Designing a nanobody against a Mycobacteroides DUF4333 protein

How can one binder cover nonpolar surface while satisfying the polar groups it takes away from water? That is the problem at this site on a DUF4333 domain-containing protein from Mycobacteroides, where helix, strands and loops mix hydrophobic and charged side chains. The structures and binding effects described here all come from computer prediction, with none measured in a laboratory.

Target: MAEIPKSQLESDLKQAIKAKTGTSMRTVECKGPLKGQIGFKQYCVATAETDGSSAGVEVTATSVKGDGIDYDIEFVPAS

Starting nanobody: QVQLVESGGGLVQAGGSLRLSCAASGFTIEGKMMHWYRQAPGKEREWVAAILTVFDISHYADSVKGRFTISRDNAKNTVYLQMNSLKPEDTAVYYCNVRRLFLYDDGYNYWGQGTQVTVSA

Computed backbone of the complex, before any changes:
């Protein structure tokens, strides 16, 4: 079963958030890996470089092709 | 149904100010990256500013940096563009835009109807 390991997912999300939004994250900390199952959801916390504020990140696997897993993200309000 | 409605455009003299509003319905702006674009007659639509609403972090095109400020009020589900020190070259229809942050798929993309800003010399 394909998956993106936790630490790889965290690194990938920092890069993707920077690329998509222009925003530098100090850290991204995920609860676990992203499993290669369409509809699988992983939950992470992103902390902004500029002011140290945090927000949730919901990651949803959208396709699986061989070893590759595509996903989308949505920020969720900090609780 | 997702809807974005811009307002606050008008005619203003160079050096003046306007504040645009973008009222959103059918979704919550918090957690989204909200954008302003503009399009002058005969030109391609150009990006102006964006706000990542969950962090209140803003980004600007170089042509407007220092003059325009994007902001939001999550409780009113509304994004604003404060435009100061307006120049005739700022004349355009201004559009509000939202899209989902898909790392590999950008299939969700909504635009408002636009609001006209005209800056006279």
């Amino acid at each position: 079963m394909a998956e993106i390991p936790k630490s790889q997912l965290e690194s990938d999300l920092k890069q993707a958030i920077k690329a998509k939004t222009g925003t530098s994250m100090r850290t991204v900390e995920c609860k676990g890996p992203l499993k290669g199952q369409i509809g699988f959801k992983q939950y992470c916390v992103a902390t902004a470089e500029t002011d140290g504020s945090s927000a949730g990140v919901e990651v949803t696997a959208t396709s699986v092709k061989g070893d590759g897993i595509d996903y989308d993200i949505e920020f969720v309000p900090a609780s | 149904q997702v809807q974005l409605v811009e307002s606050g455009g008008g005619l203003v003299q160079a050096g003046g100010s306007l504040r645009l509003s973008c009222a959103a319905s059918g979704f919550t702006i918090e957690g989204k990256m909200m954008h302003w674009y503009r399009q002058a007659p005969g030109k391609e639509r150009e990006w102006v500013a964006a706000i990542l609403t969950v962090f209140d972090i803003s980004h600007y095109a170089d042509s407007v940096k220092g003059r325009f400020t994007i902001s939001r009020d999550n409780a009113k589900n509304t994004v604003y563009l404060q435009m100061n020190s307006l120049k005739p070259e700022d004349t355009a229809v201004y559009y509000c835009n939202v899209r989902r942050l898909f790392l590999y798929d950008d299939g969700y993309n909504y635009w408002g109807q636009g609001t006209q800003v005209t800056v006279s010399a």

Numbering runs sequentially along each chain, without an antibody scheme. Replacements are always in the binder, and each variant is compared with the baseline, the best design so far.

1. Will the target be bound less tightly after L52S? Prediction: yes, far less tightly. Leu52 in CDR2 rests against target Thr21, Thr23 and Phe75, whereas the serine variant finds no reliable binding position. A small polar side chain probably leaves this patch poorly covered.

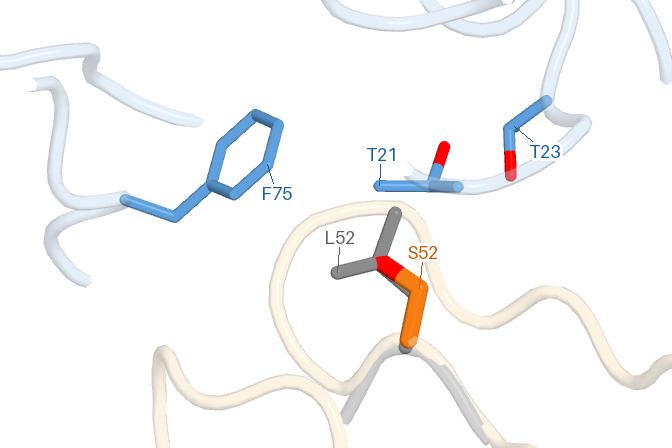
L52S overlaid on the earlier design's pose near target Thr21, Thr23 and Phe75, with the old side chain gray, the new one orange and target residues blue. These views use one predicted model apiece and draw its polar contacts as dashes; the text follows the consensus of the predictions, so the two can differ.

2. Will F55Y let the binder engage the target more strongly? Prediction: no, far less strongly. Phe55 in CDR2 lies among target Met25, Ala46, Ala48, Ser53, Ser54, Ala55 and Phe75. With tyrosine, the complex cannot be modelled with confidence. The added hydroxyl may lack room or a partner in this largely nonpolar pocket.

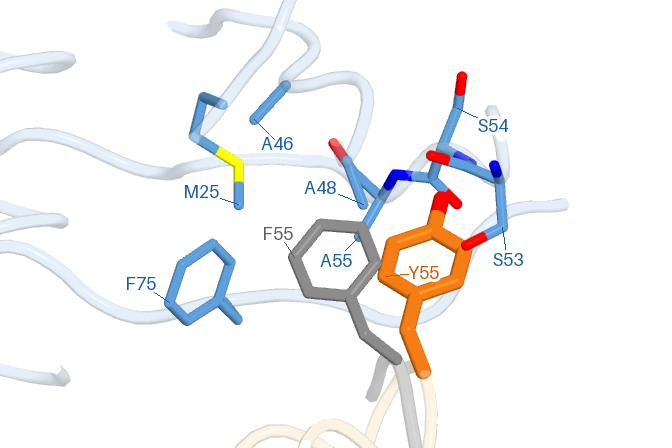
F55Y overlaid on the earlier design's pose, with target Met25, Ala46, Ala48 and Phe75.

3. Rank F102S+L103A+N109Q against the baseline: which binds more strongly? Prediction: the variant appears stronger and becomes the baseline. In CDR3, Ser102 keeps a backbone hydrogen bond to target Lys20 but gives up packing on Asp72. Ala103 loses target Ala16 and gains a backbone-to-backbone bond with Tyr71, while position 109 has no lasting contact either way. The backbones of binder Tyr104 and Asp105 now bond to target Asp70, although Arg100 loses its salt bridge to target Glu74. Smaller side chains may let the loop settle against the strand, but no single replacement can be credited.

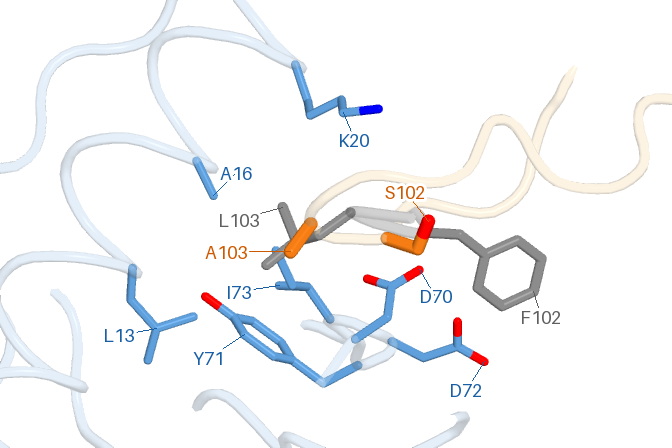
L103A and F102S with target Ala16, Lys20, Asp70, Tyr71 and Asp72.

4. Does V54W loosen the hold on the target? Prediction: yes, the hold is weaker. Val54 in CDR2 touches target Ala55 and Phe75. Tryptophan adds Val76, Pro77 and a hydrogen bond to the Ser54 backbone. However, binder Phe55 loses target Ala46 and binder Glu30 loses target Pro77, suggesting that the bulky ring disturbs its neighbours.

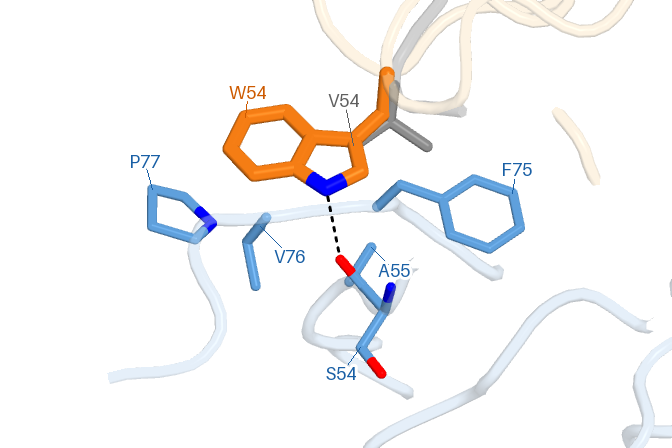
V54W with target Ser54, Ala55, Phe75, Val76 and Pro77.

5. Will V54A+L101M+S102R strengthen engagement? Prediction: no, it stays about the same. Ala54 loses target Ala55. In CDR3, Met101 extends its packing from target Thr21 to Lys20, Ile73 and Phe75, and Arg102 adds a salt bridge to target Asp72. Gains and losses may cancel, and the baseline stays.

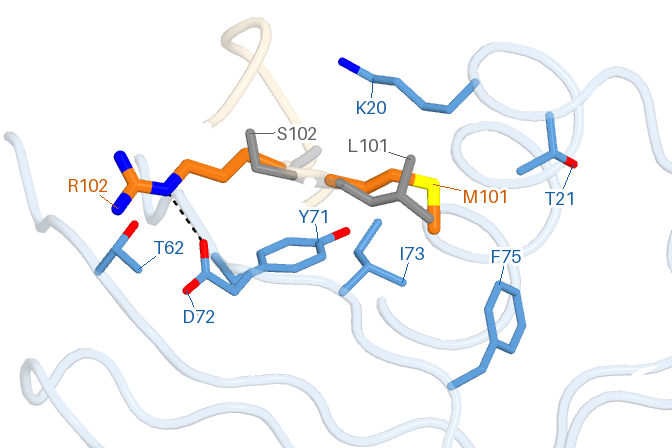
L101M and S102R with target Lys20, Thr21, Asp72, Ile73 and Phe75.

6. Which binds more strongly, M33L or the baseline? Prediction: neither; they look equivalent. Both methionine and leucine at this CDR1 position lean on target Thr21, so either hydrophobic side chain seems adequate.

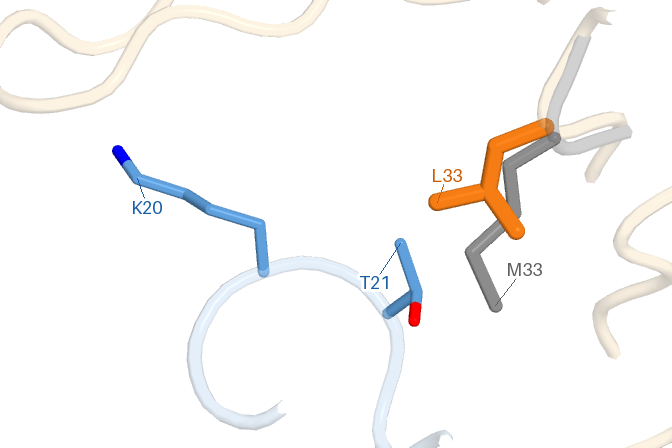
M33L with target Lys20 and Thr21.

7. Will the target be held less tightly after I57V+H59L+Y104A? Prediction: yes, much less tightly. In CDR2, Val57 loses isoleucine's packing on target Thr23. Leu59 cannot reproduce histidine's hydrogen bonds to target Thr23 and the Thr21 backbone. Ala104 still touches target Asp70, but the backbone bonds to it from binder positions 104 and 105 disappear. Losing polar anchors in two loops is a plausible cause, though their shares are unknown.

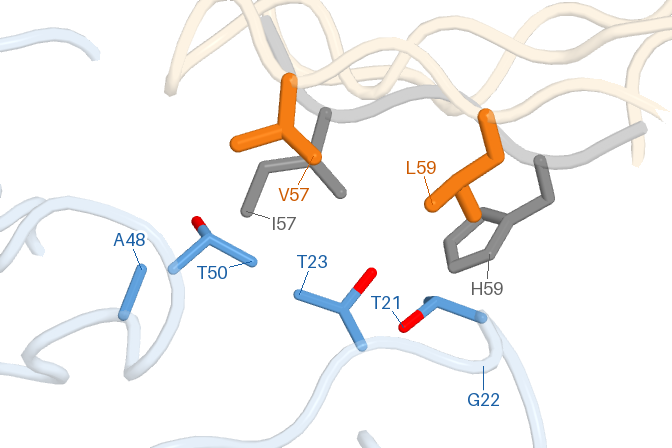
H59L and I57V with target Thr21, Gly22, Thr23 and Thr50.

8. Will V54I let the binder engage more strongly? Prediction: yes, more strongly, and it is carried forward. Isoleucine keeps target Ala55 and Phe75 and reaches Val76 and Pro77, while binder Ser102 gains a hydrogen bond to target Asp72. One extra carbon seems to extend the packing without tryptophan's crowding.

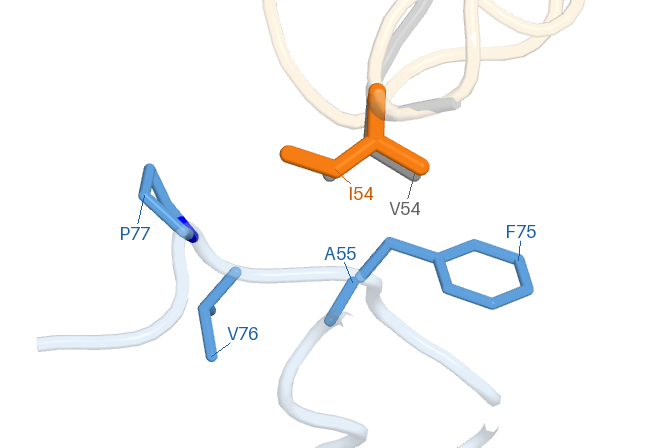
V54I with target Ala55, Phe75, Val76 and Pro77.

9. How does I54K+S102K+Y104R rank against the baseline? Prediction: the baseline binds far more strongly. Lys54 gives up target Val76 and Pro77 and puts a charge beside nonpolar surface. Lys102 trades its backbone bond to target Lys20 for salt bridges to Asp70 and Asp72, and Arg104 keeps its backbone bond to target Asp70. The new ion pairs apparently cannot repay the losses.

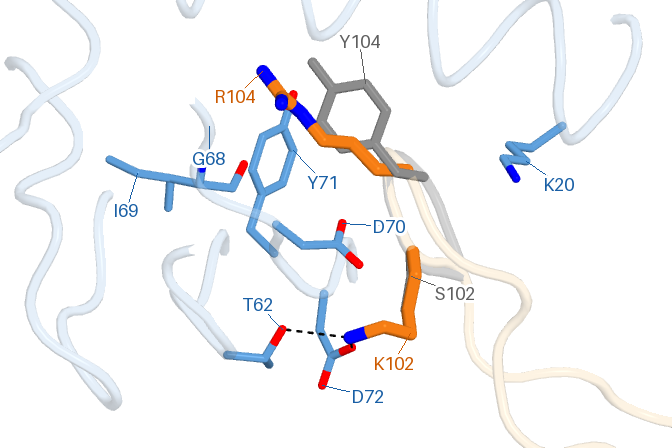
S102K and Y104R with target Lys20, Thr62, Asp70 and Asp72.

10. Will binding be looser after Y108E? Prediction: no, tighter, and this variant becomes the baseline. Neither tyrosine nor glutamate at this CDR3 position makes a persistent target contact, so the contacts do not explain the gain.

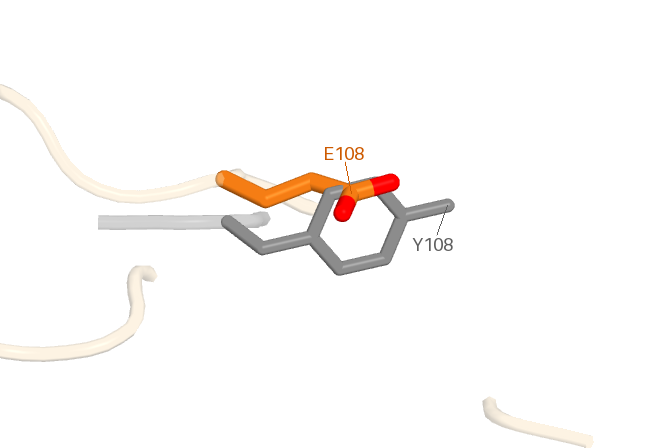
Y108E, with no target residue close enough to draw.

11. Does E30R make the binder engage more strongly? Prediction: no, about as strongly. Glu30 in CDR1 only grazes target Pro77, as does arginine. With no charged partner in contact, reversing the charge seems to matter little.

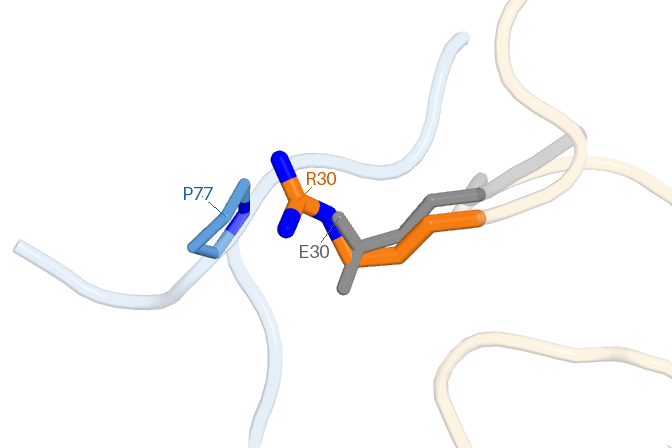
E30R with target Pro77.

12. Rank T53V against the baseline: which is stronger? Prediction: the variant, which is carried forward. Position 53 in CDR2 has no steady contact before or after. However, binder Gly31 gains a backbone-to-backbone bond with target Phe75, and Leu52 regains its earlier packing on target Thr21. Exchanging a hydroxyl for a methyl may help position the surrounding loops.

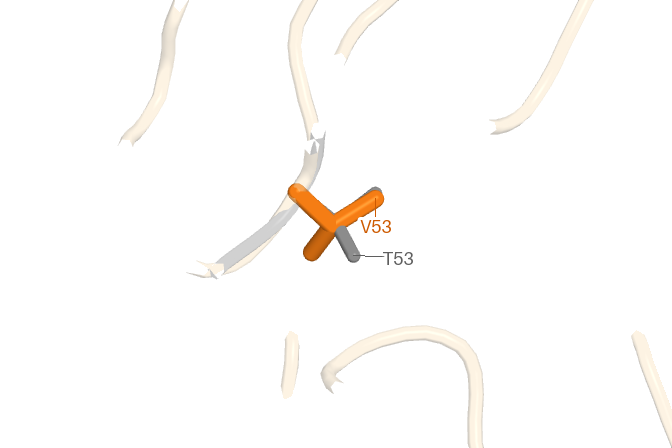
T53V, with no target residue near enough to show.

13. Will the target be bound less tightly after G31Y+F55L+L101F? Prediction: yes, far less tightly. Tyr31 in CDR1 lies against target Phe75, Val76 and Pro77 but loses glycine's backbone bond. Phe101 likewise touches more surface but loses the backbone bond with target Ile73. Leu55 retains only target Ser53, Ser54 and Ala55. The new rings may push the binder's backbone away from the strand, though this variant cannot separate the effects.

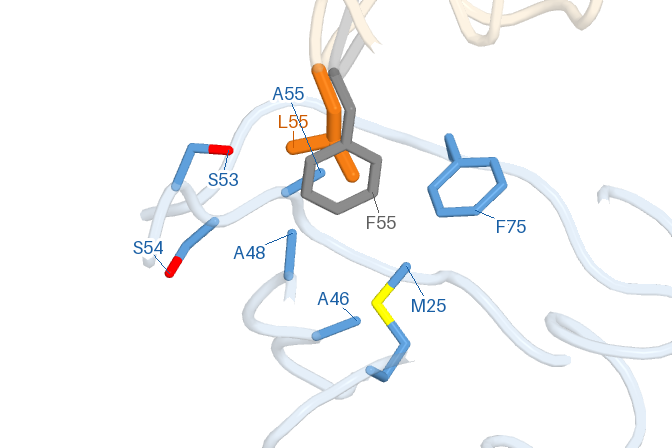
F55L with target Met25, Ser53, Ser54, Ala55 and Phe75.

14. Will D105I strengthen engagement? Prediction: no, it is about as strong. Isoleucine removes a negative charge close to target Asp70 and keeps the backbone bonds to target Lys20 and Asp70. This CDR3 position appears to work mainly through its backbone.

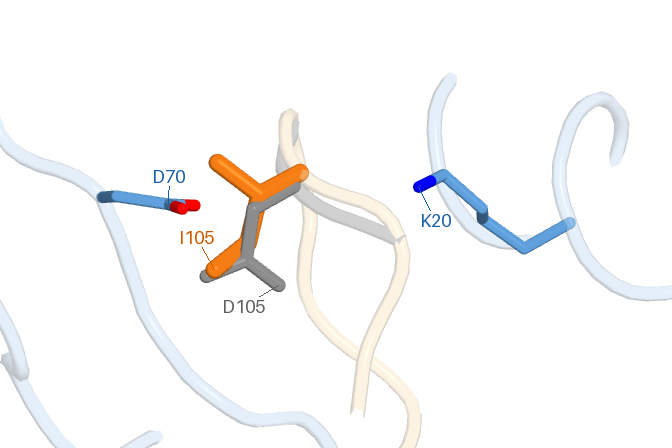
D105I with target Lys20 and Asp70.

15. Which binds more strongly, F55S+I57L+S102T or the baseline? Prediction: the baseline, by a wide margin. Ser55 loses all steady contact with the pocket, Leu57 only brushes target Thr23 and its surroundings, and Thr102 loses the bond to target Asp72. Binder Leu52 and His59 also lose contacts around target Thr21. Emptying the pocket may loosen CDR2 as a whole, although the other replacements could contribute.

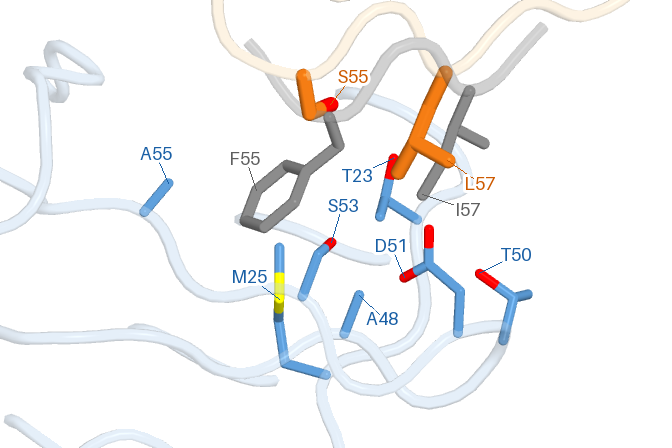
F55S and I57L with target Thr23, Met25, Ala48, Thr50 and Ala55.

16. Is the target held less tightly after Y104R alone? Prediction: no, about equally tightly. Arginine preserves tyrosine's packing and backbone bond on target Asp70 and adds Gly68, without forming a salt bridge. This suggests that the loss in variant 9 owes more to its lysines, although the baseline has since changed.

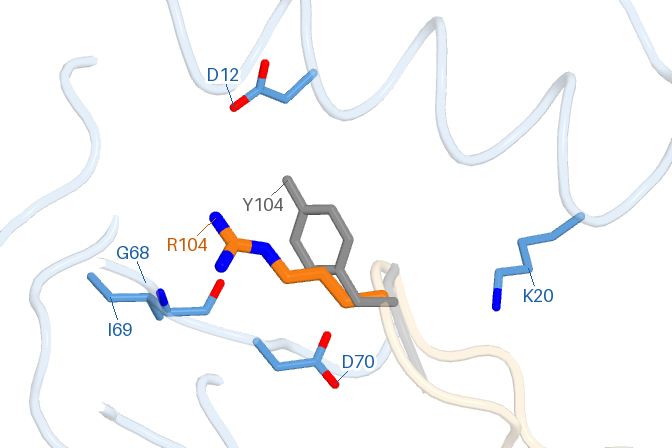
Y104R with target Gly68, Ile69 and Asp70.

17. Will F55L alone let the binder engage more strongly? Prediction: no, about as strongly. Leucine keeps target Ser53, Ser54 and Ala55 but loses Met25, Ala46, Ala48 and Phe75. New contacts from binder His59 and Ser102 may compensate. A smaller hydrophobic residue is thus tolerated here, which points to G31Y, L101F or the combination as the cause of the loss in variant 13.

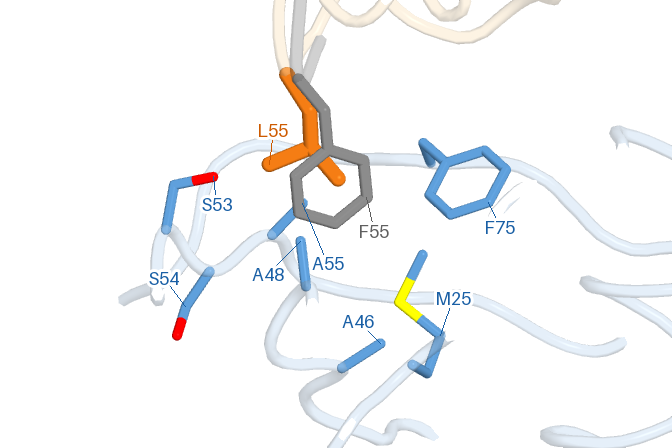
F55L with target Met25, Ala46, Ala48, Ser53, Ser54 and Ala55.

18. Rank E30D against the baseline: which is stronger? Prediction: neither; they look alike. The shorter acid exchanges a glancing contact with target Pro77 for one with Phe75, and neither seems to contribute much.

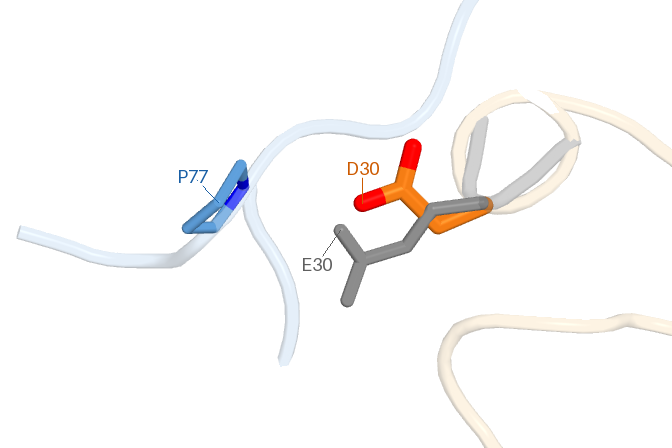
E30D with target Pro77.

19. Will E30R loosen binding on the present baseline, which includes Val53? Prediction: no, it is about equally tight. Arginine skims target Phe75 as well as Pro77, again suggesting that position 30 sits at the margin of the interface.

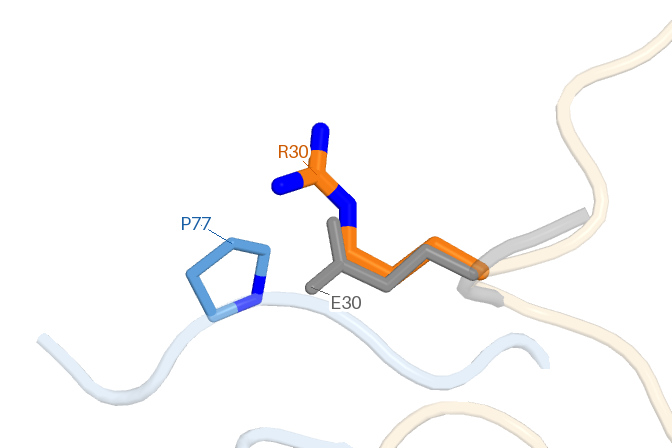
E30R beside target Pro77.

The best design is variant 12, carrying T53V+V54I+F102S+L103A+Y108E+N109Q. It is predicted to bind far more strongly than the starting nanobody, with a confidently modelled interface.

Final nanobody: QVQLVESGGGLVQAGGSLRLSCAASGFTIEGKMMHWYRQAPGKEREWVAAILVIFDISHYADSVKGRFTISRDNAKNTVYLQMNSLKPEDTAVYYCNVRRLSAYDDGEQYWGQGTQVTVSA

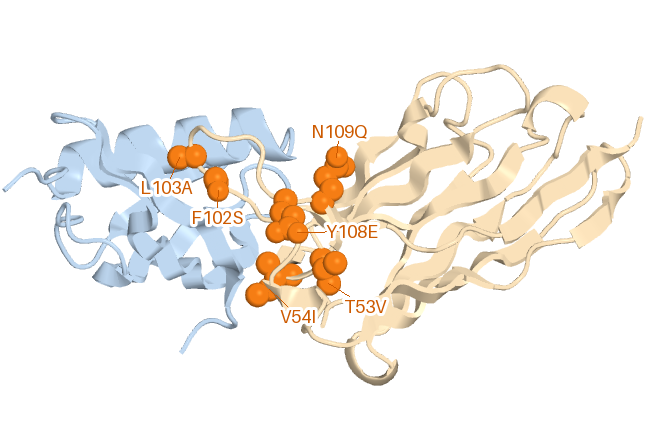
The final complex, with the target pale blue, the binder pale orange and side chains that differ from the start as orange spheres.

What does this target want from a binder? The predictions favor a hydrophobic CDR2: leucine at 52 over target Thr21, Thr23 and Phe75, isoleucine at 54 reaching target Val76 and Pro77, and phenylalanine or leucine at 55. They also support keeping Ile57 and the hydrogen-bonding His59 beside target Thr23, although these are changed only in combinations.

Along the target strand from Asp70 to Phe75, the predictions favor preserving backbone hydrogen bonds from binder Gly31, Leu101 and positions 103 to 105, with small residues at 102 and 103 as a pair. Binder Lys32 and Arg100 supply salt bridges to target Glu74 and Asp72, respectively. Val53 and Glu108 help without steady contact, while positions 30, 33, 104 and 105 tolerate the single replacements tried.

The predictions argue against serine at 52, tyrosine at 55 and tryptophan at 54. With less certainty, they also disfavor serine at 55, lysines at 54 and 102, and aromatic rings at 31 and 101. Extra contacts or salt bridges bring no predicted gain in the variants that give up existing packing or backbone bonds to add larger side chains.